The target is the DUF1492 domain-containing protein from Streptococcus.

Target sequence: MKGQTFDSMPKSQSNDNRTEEMNIKAIDRIAELYQEIEKEYKEQEELVRAIEELEEPIENIVMRLLYIDGLPWSQIQRRLNCSNATIQRARDKAISHLSKIFDNNGSK

Starting binder: SDRVITSRLFNLAALRQLIKLDLGHIKSIEDLEREYERVRRIQERVDAGGDDSDESRRVKRIIEILFEVIKERFEDFRRRRQ

This is the structural model for those sequences.
Amino acid sequence: MKGQTFDSMPKSQSNDNRTEEMNIKAIDRIAELYQEIEKEYKEQEELVRAIEELEEPIENIVMRLLYIDGLPWSQIQRRLNCSNATIQRARDKAISHLSKIFDNNGSK
Amino acid sequence: SDRVITSRLFNLAALRQLIKLDLGHIKSIEDLEREYERVRRIQERVDAGGDDSDESRRVKRIIEILFEVIKERFEDFRRRRQ
């Protein structure tokens, strides 16, 4: 059996095309937005590296869990078996150390 | 300064959370509402910790555009039900 298959062309293709075009535009905007987010995150690579290179172990671990891994405060307390005050002090000291690094370099 | 580093850390955490959003696979209004609430929570944290730096303004602008995209998707879902 060899004949031309005649597809039934949709009569409301114009409405479907508008909906599909709006979906494609939303997906394109989302992709552009994620590219912008990634660009801003890349500009933070020096900060991420500085956190990872903190010499004091408690400062290193606390800052990585808080700001790189993004864990909830309560989960960090459980994992480290540390008081809230100990974690806050480690964070404050880490911020001071990072501030000195970036103030000396003049980089923001 | 400690204040500048603190602001950069809030922005880093916000960007980390924004990267994890799954706006490309929204199948229902319920999915869209869930992502909207996630973005609102991120915005609240950035507003609480933000300063007037250029970086903080860019992060806040990204969040504002994201809300515009989400609103357009809500309108698209509403249109389909007509």

All structures and outcomes here come from a prediction model, not from measurement, and real binding may differ.

## Variant 1: positions 12 and 15

The starting binder, our first working design, changes from L to F at position 12 and L to M at position 15. L12 touches target Y41, Q44, V48 and Y67, while L15 touches I37, E40 and Y41.

The variant comes out behind in the prediction and is dropped. F12 adds target I68, but M15 loses Y41. Leucine's shape may suit these sites better, though either substitution could be responsible.

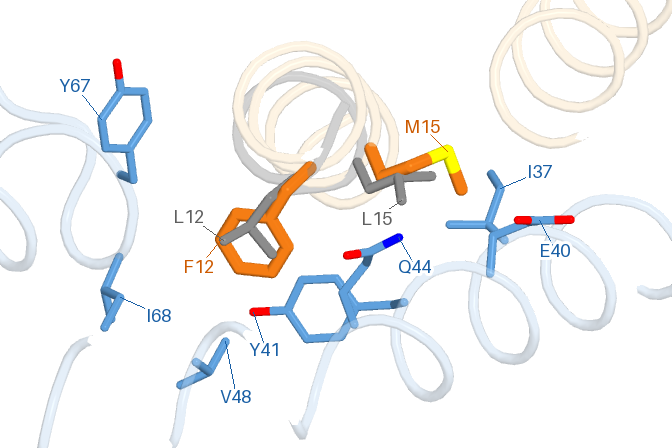
Binder L12F and L15M near target I37, Y41 and Y67, with old side chains gray, new ones orange and target residues blue. Here and below, any dashes link polar atoms that lie close in one sampled model; the text goes by what most predictions agree on, which may be fewer bonds.

## Variant 2: positions 16 and 62

The substitutions are R to Q at position 16 and I to V at position 62. R16 hydrogen-bonds to target Y41 and the I68 backbone; I62 lies against target L33, E36 and I37.

The calculation disfavors the pair. Q16 keeps Y41 but loses I68, V62 loses E36, and the binder shifts. Both shorter side chains probably lack reach.

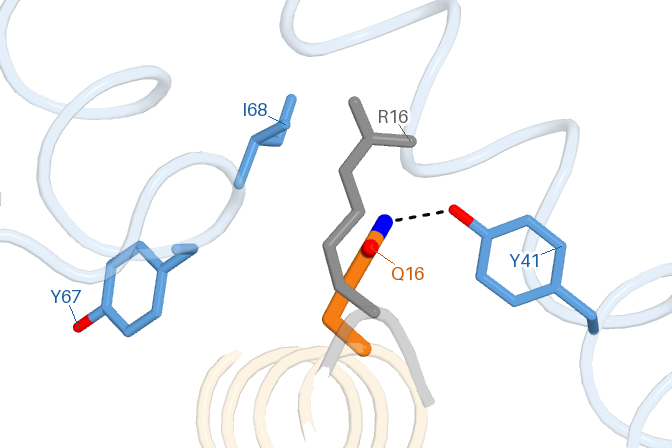
R16Q beside target Y41, Y67 and I68.

## Variant 3: positions 9 and 62

L to Y at position 9 accompanies I to V at position 62. L9 nestles among target M63, Y67 and I95, and I62 covers L33, E36 and I37.

A much weaker binder is expected, and the model cannot place it reliably. Tyrosine may overfill the hydrophobic site, but no contacts are available to check this.

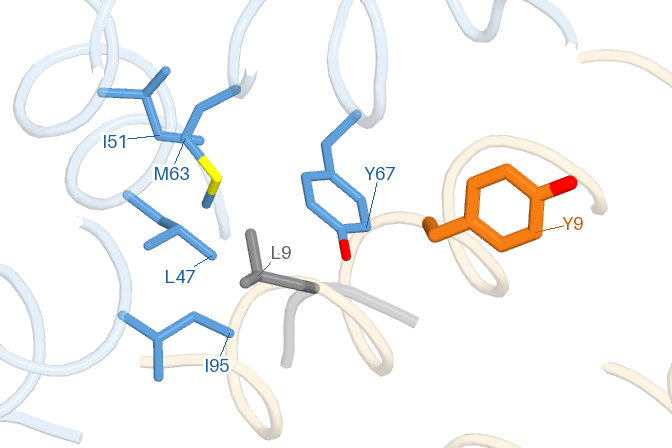
L9Y laid onto the earlier pose, near target M63, Y67 and I95.

## Variant 4: positions 2 and 9

Here we have D to E at position 2 and L to M at position 9. D2 touches target I95 and bonds to S99 through its backbone; L9 contacts M63, Y67 and I95.

The pair is predicted to be harmless but no improvement, so the working design stands. E2 adds a hydrogen bond to target S96, while M9 trades I95 for L47 and I51. Flexible, nonpolar methionine seems able to adapt here.

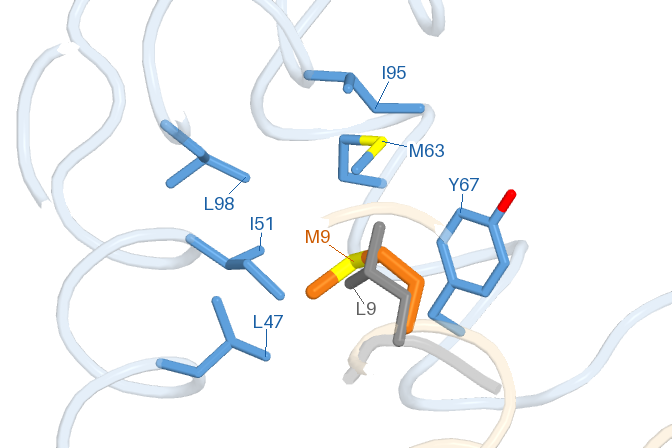
L9M among target L47, I51, M63 and Y67.

## Variant 5: positions 55 and 76

Helix 3 receives E to P at position 55 and D to L at position 76. E55 hydrogen-bonds to target Q44, and D76 only grazes target M22.

This variant comes out ahead in the prediction and becomes the working design. P55 makes no lasting target contact, while L76 rests against M22. Leucine plausibly suits methionine better than a carboxylate does, although proline may also contribute.

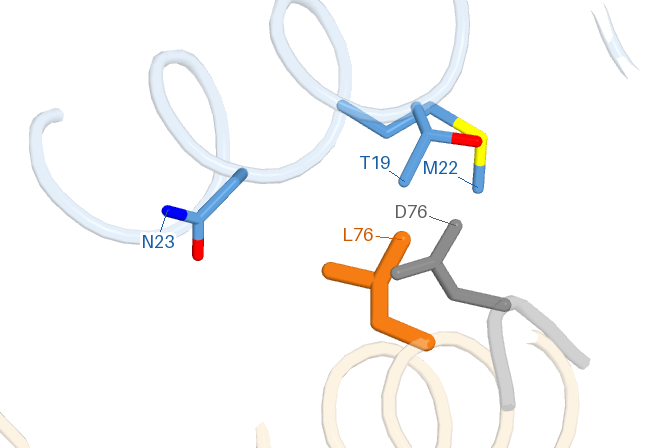
D76L beside target T19, M22 and N23.

## Variant 6: positions 5 and 23

I to K at position 5 is paired with L to Y at position 23. I5 sits among target I95, L98, S99 and F102. L23, in a loop, touches target I30 and bonds to Y34 through its backbone.

The result is computed to be very unfavorable, with no dependable placement of the binder. A charge in the largely hydrophobic site of I5 is one possible cause.

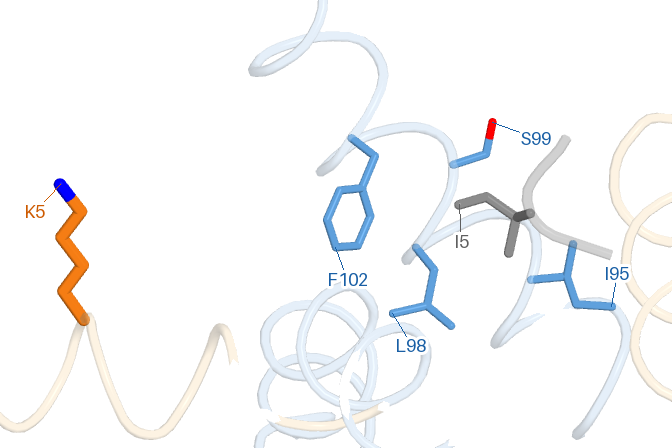
I5K laid onto the earlier pose, near target I95, L98 and F102.

## Variant 7: positions 16 and 58

Two arginines change: R to W at position 16 and R to N at position 58. R16 bonds to target Y41 and the I68 backbone, and R58 forms salt bridges with target E40 and E43.

The calculation strongly disfavors this variant. W16 still touches Y41 and I68 but bonds to neither, and N58 offers only a hydrogen bond to E40. Bulk and neutral polarity apparently cannot replace arginine's interactions.

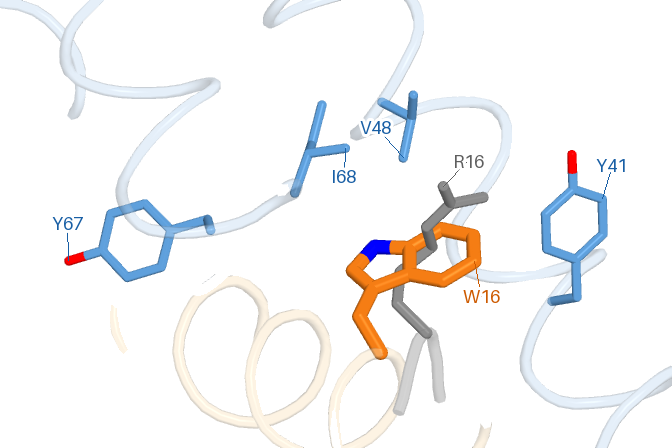
R16W beside target Y41 and I68.

## Variant 8: positions 12 and 19

Next come L to T at position 12 and I to Y at position 19. In the working design, L12 contacts target Y41, L47 and V48, and I19 contacts I37 and Y41.

The expected result is a weaker binder. T12 merely brushes its neighbors, Y19 loses Y41, and binder K20 loses its bond to the target D69 backbone. Threonine is probably too small to fill the site.

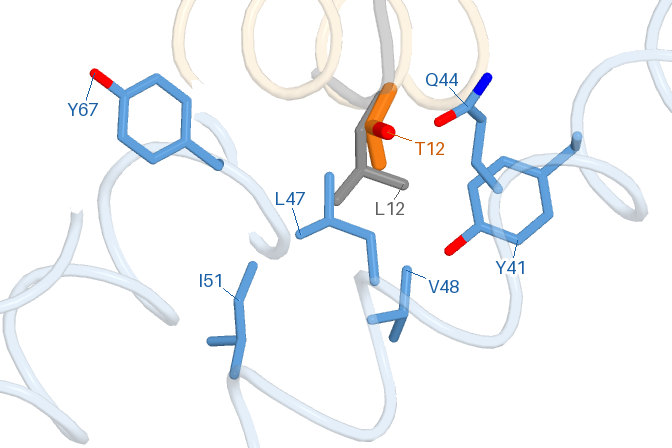
L12T near target Y41, L47 and V48.

## Variant 9: positions 62 and 66

The substitutions are I to Y at position 62 and L to K at position 66. Both original residues touch target L33, and I62 also meets E36 and I37.

The variant falls far behind in the prediction. Y62 gains a hydrogen bond to target E40, but binder R58 loses E43 and binder K20 loses D69. K66 brings a charge beside nonpolar L33, which may be costly.

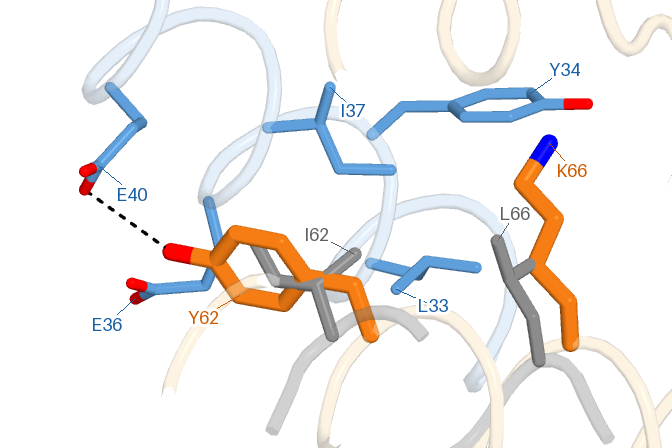
I62Y and L66K near target L33, I37 and E40.

## Variant 10: positions 5 and 22

I to V at position 5 comes with D to V at position 22. I5 contacts target I95, L98, S99 and F102, while loop residue D22 hardly reaches target Y34.

The pair is predicted to be very harmful, and the binding arrangement becomes uncertain. Valine could underfill the site at position 5 or disturb the loop at position 22.

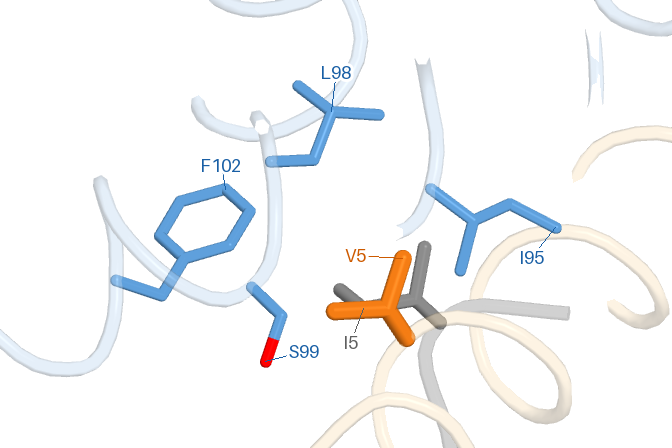
I5V laid onto the earlier pose, near target I95, L98 and F102.

## Variant 11: positions 15 and 16

Neighboring residues change, L to M at position 15 and R to K at position 16. L15 touches target I37, E40 and Y41; R16 bonds to Y41 and the I68 backbone.

This is computed to be strongly unfavorable. M15 keeps leucine's partners, but K16 loses I68, and binder K20 loses D69. Positive charge alone seems a poor substitute for arginine's longer, forked side chain.

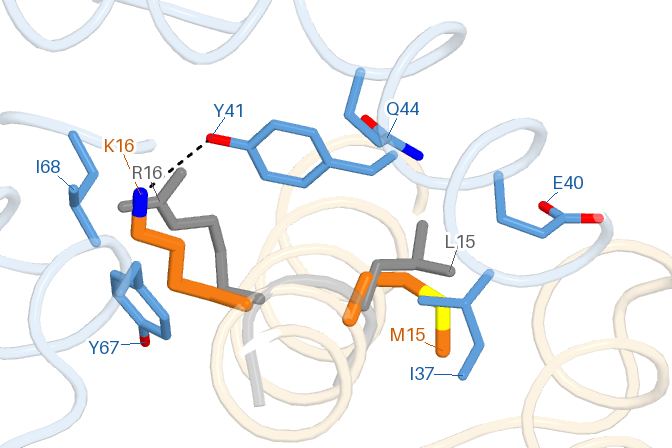
L15M and R16K near target I37, Y41 and I68.

## Variant 12: positions 19 and 62

Consider I to R at position 19 with I to H at position 62. Both isoleucines touch target I37; I19 also meets Y41, and I62 meets L33 and E36.

The prediction is about level, and neither substitution is kept. R19 forms a salt bridge with target E38 and H62 bonds to E40, while binder R58 loses E43 and binder I65 loses L33. Gains and losses may cancel.

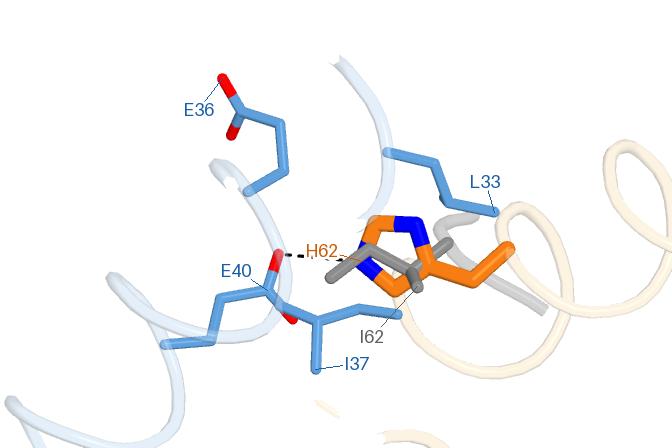
I62H near target L33, I37 and E40.

## Variant 13: positions 66 and 69

This variant carries L to A at position 66 and V to I at position 69. L66 touches target L33, and V69 touches target R29 and I30.

The calculation favors it, and it becomes the working design. A66 largely withdraws from L33, while I69 extends to it and keeps valine's partners. Binder I62 also gains E40. The larger residue may use space that the smaller one frees.

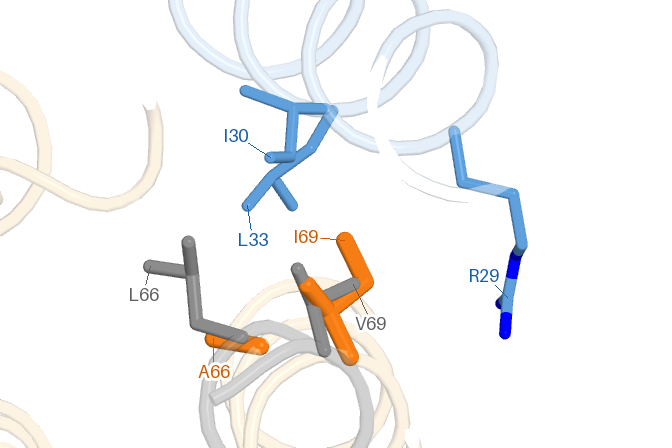
V69I and L66A beside target R29, I30 and L33.

## Variant 14: positions 15 and 59

L to A at position 15 joins V to I at position 59. L15 lies against target I37, E40 and Y41, whereas V59 has no consistent target partner.

The variant is expected to be a far weaker binder. A15 loses Y41 and scarcely reaches the others. I59 gains E40 as binder I62 trades it for L33. Alanine probably leaves a gap in the interface.

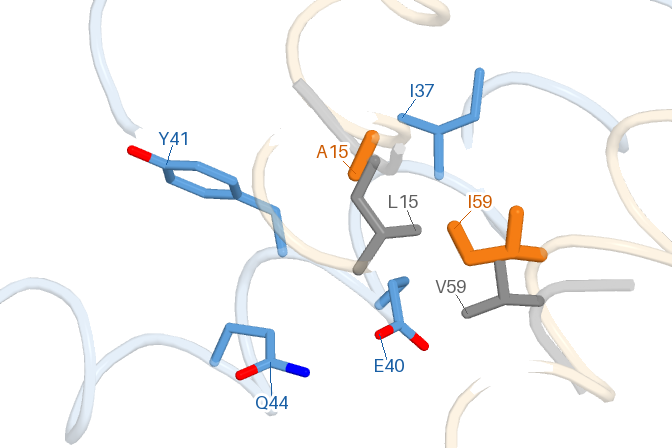
L15A and V59I near target I37, E40 and Y41.

## Variant 15: positions 13 and 65

The substitutions are A to R at position 13 and I to M at position 65. A13 touches target Y67, and I65 touches target L33.

The calculation shows no clear preference, so the working design stays. R13 bonds to the backbone of target L66 and L71, and M65 adds E32 and E36, although binder R58 loses E43. Extra contacts need not bring a net gain.

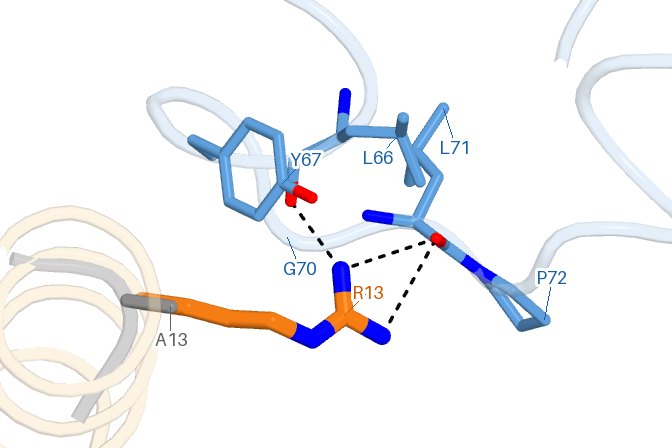
R13, from A13R, near target L66, Y67 and L71.

## Variant 16: positions 12 and 16

Here the changes are L to K at position 12 and R to K at position 16. L12 contacts target Y41, V48 and Y67; R16 touches Y41 and bonds to the I68 backbone.

The prediction puts this variant far behind. K12 hydrogen-bonds to Y41 but loses Y67, and K16 only skims I68 and D69. Charge in a hydrophobic site and the missing backbone bond probably both cost something.

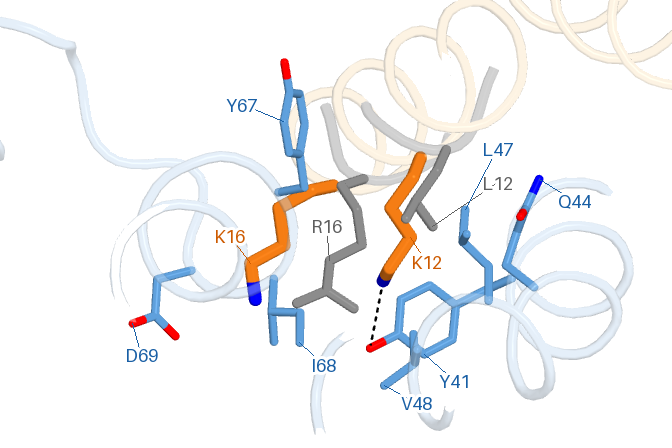
L12K and R16K near target Y41, Y67 and I68.

## Variant 17: positions 5 and 12

I to L at position 5 is combined with L to F at position 12. I5 contacts target I95, L98, S99 and F102, and L12 contacts Y41, V48 and Y67.

The combination is predicted to be highly harmful. L5 keeps the same partners and F12 adds Q44, L47 and I68, yet binder S1 and D2 lose their backbone bonds to target S99, and S1 also loses D103. Altered side-chain shapes may displace the start of helix 1.

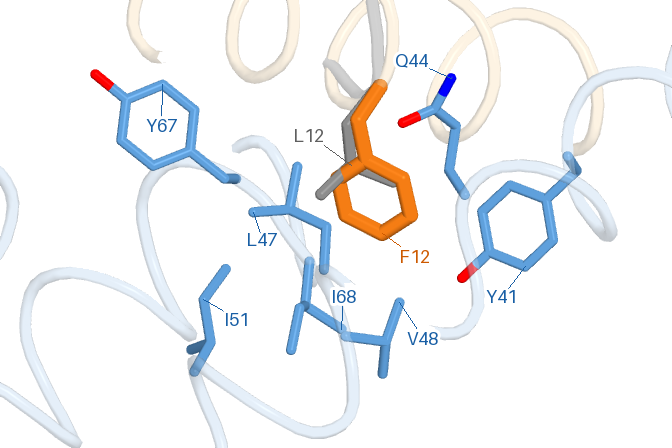
L12F among target Y41, V48, Y67 and I68.

## What the target wants

The best design is variant 13, which comes out far ahead of the start in the prediction. It carries E to P at position 55, L to A at position 66, V to I at position 69 and D to L at position 76.

Final binder: SDRVITSRLFNLAALRQLIKLDLGHIKSIEDLEREYERVRRIQERVDAGGDDSDPSRRVKRIIEIAFEIIKERFELFRRRRQ

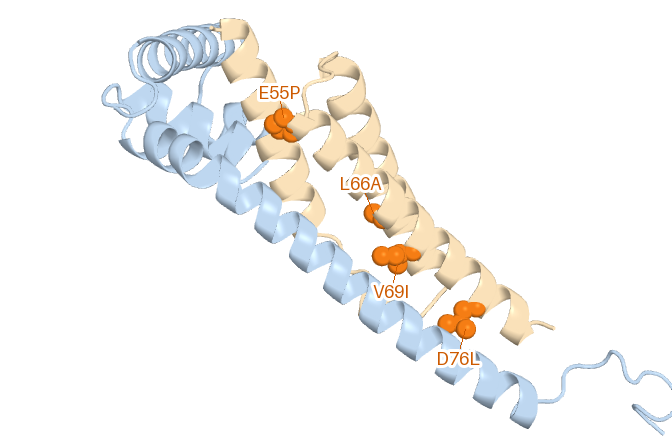
The final complex, with the target pale blue, the binder pale orange and substituted side chains as orange spheres.

Because substitutions come in pairs, individual preferences are inferences. On binder helix 1, the predictions favor closely fitted aliphatic residues: isoleucine at 5 against target I95, L98 and F102, leucine or methionine at 9 against M63 and Y67, and leucine at 12 and 15 around Y41. They also favor arginine at 16, since every replacement tried loses the bond to the target I68 backbone.

On helix 3, the predictions favor keeping R58 opposite target E40 and E43, small A66 with I69 near target L33, and L76 against target M22, alongside P55. Binder positions 2, 13, 19 and 65 appear more tolerant, and position 62 accepts histidine in the pairing tried.

The calculation disfavors variants that put lysine at 5, 12 or 66, aromatic rings at 9 or 12, or smaller residues at 5, 12 or 15. Even subtle changes of shape at these helix 1 sites are best treated with caution.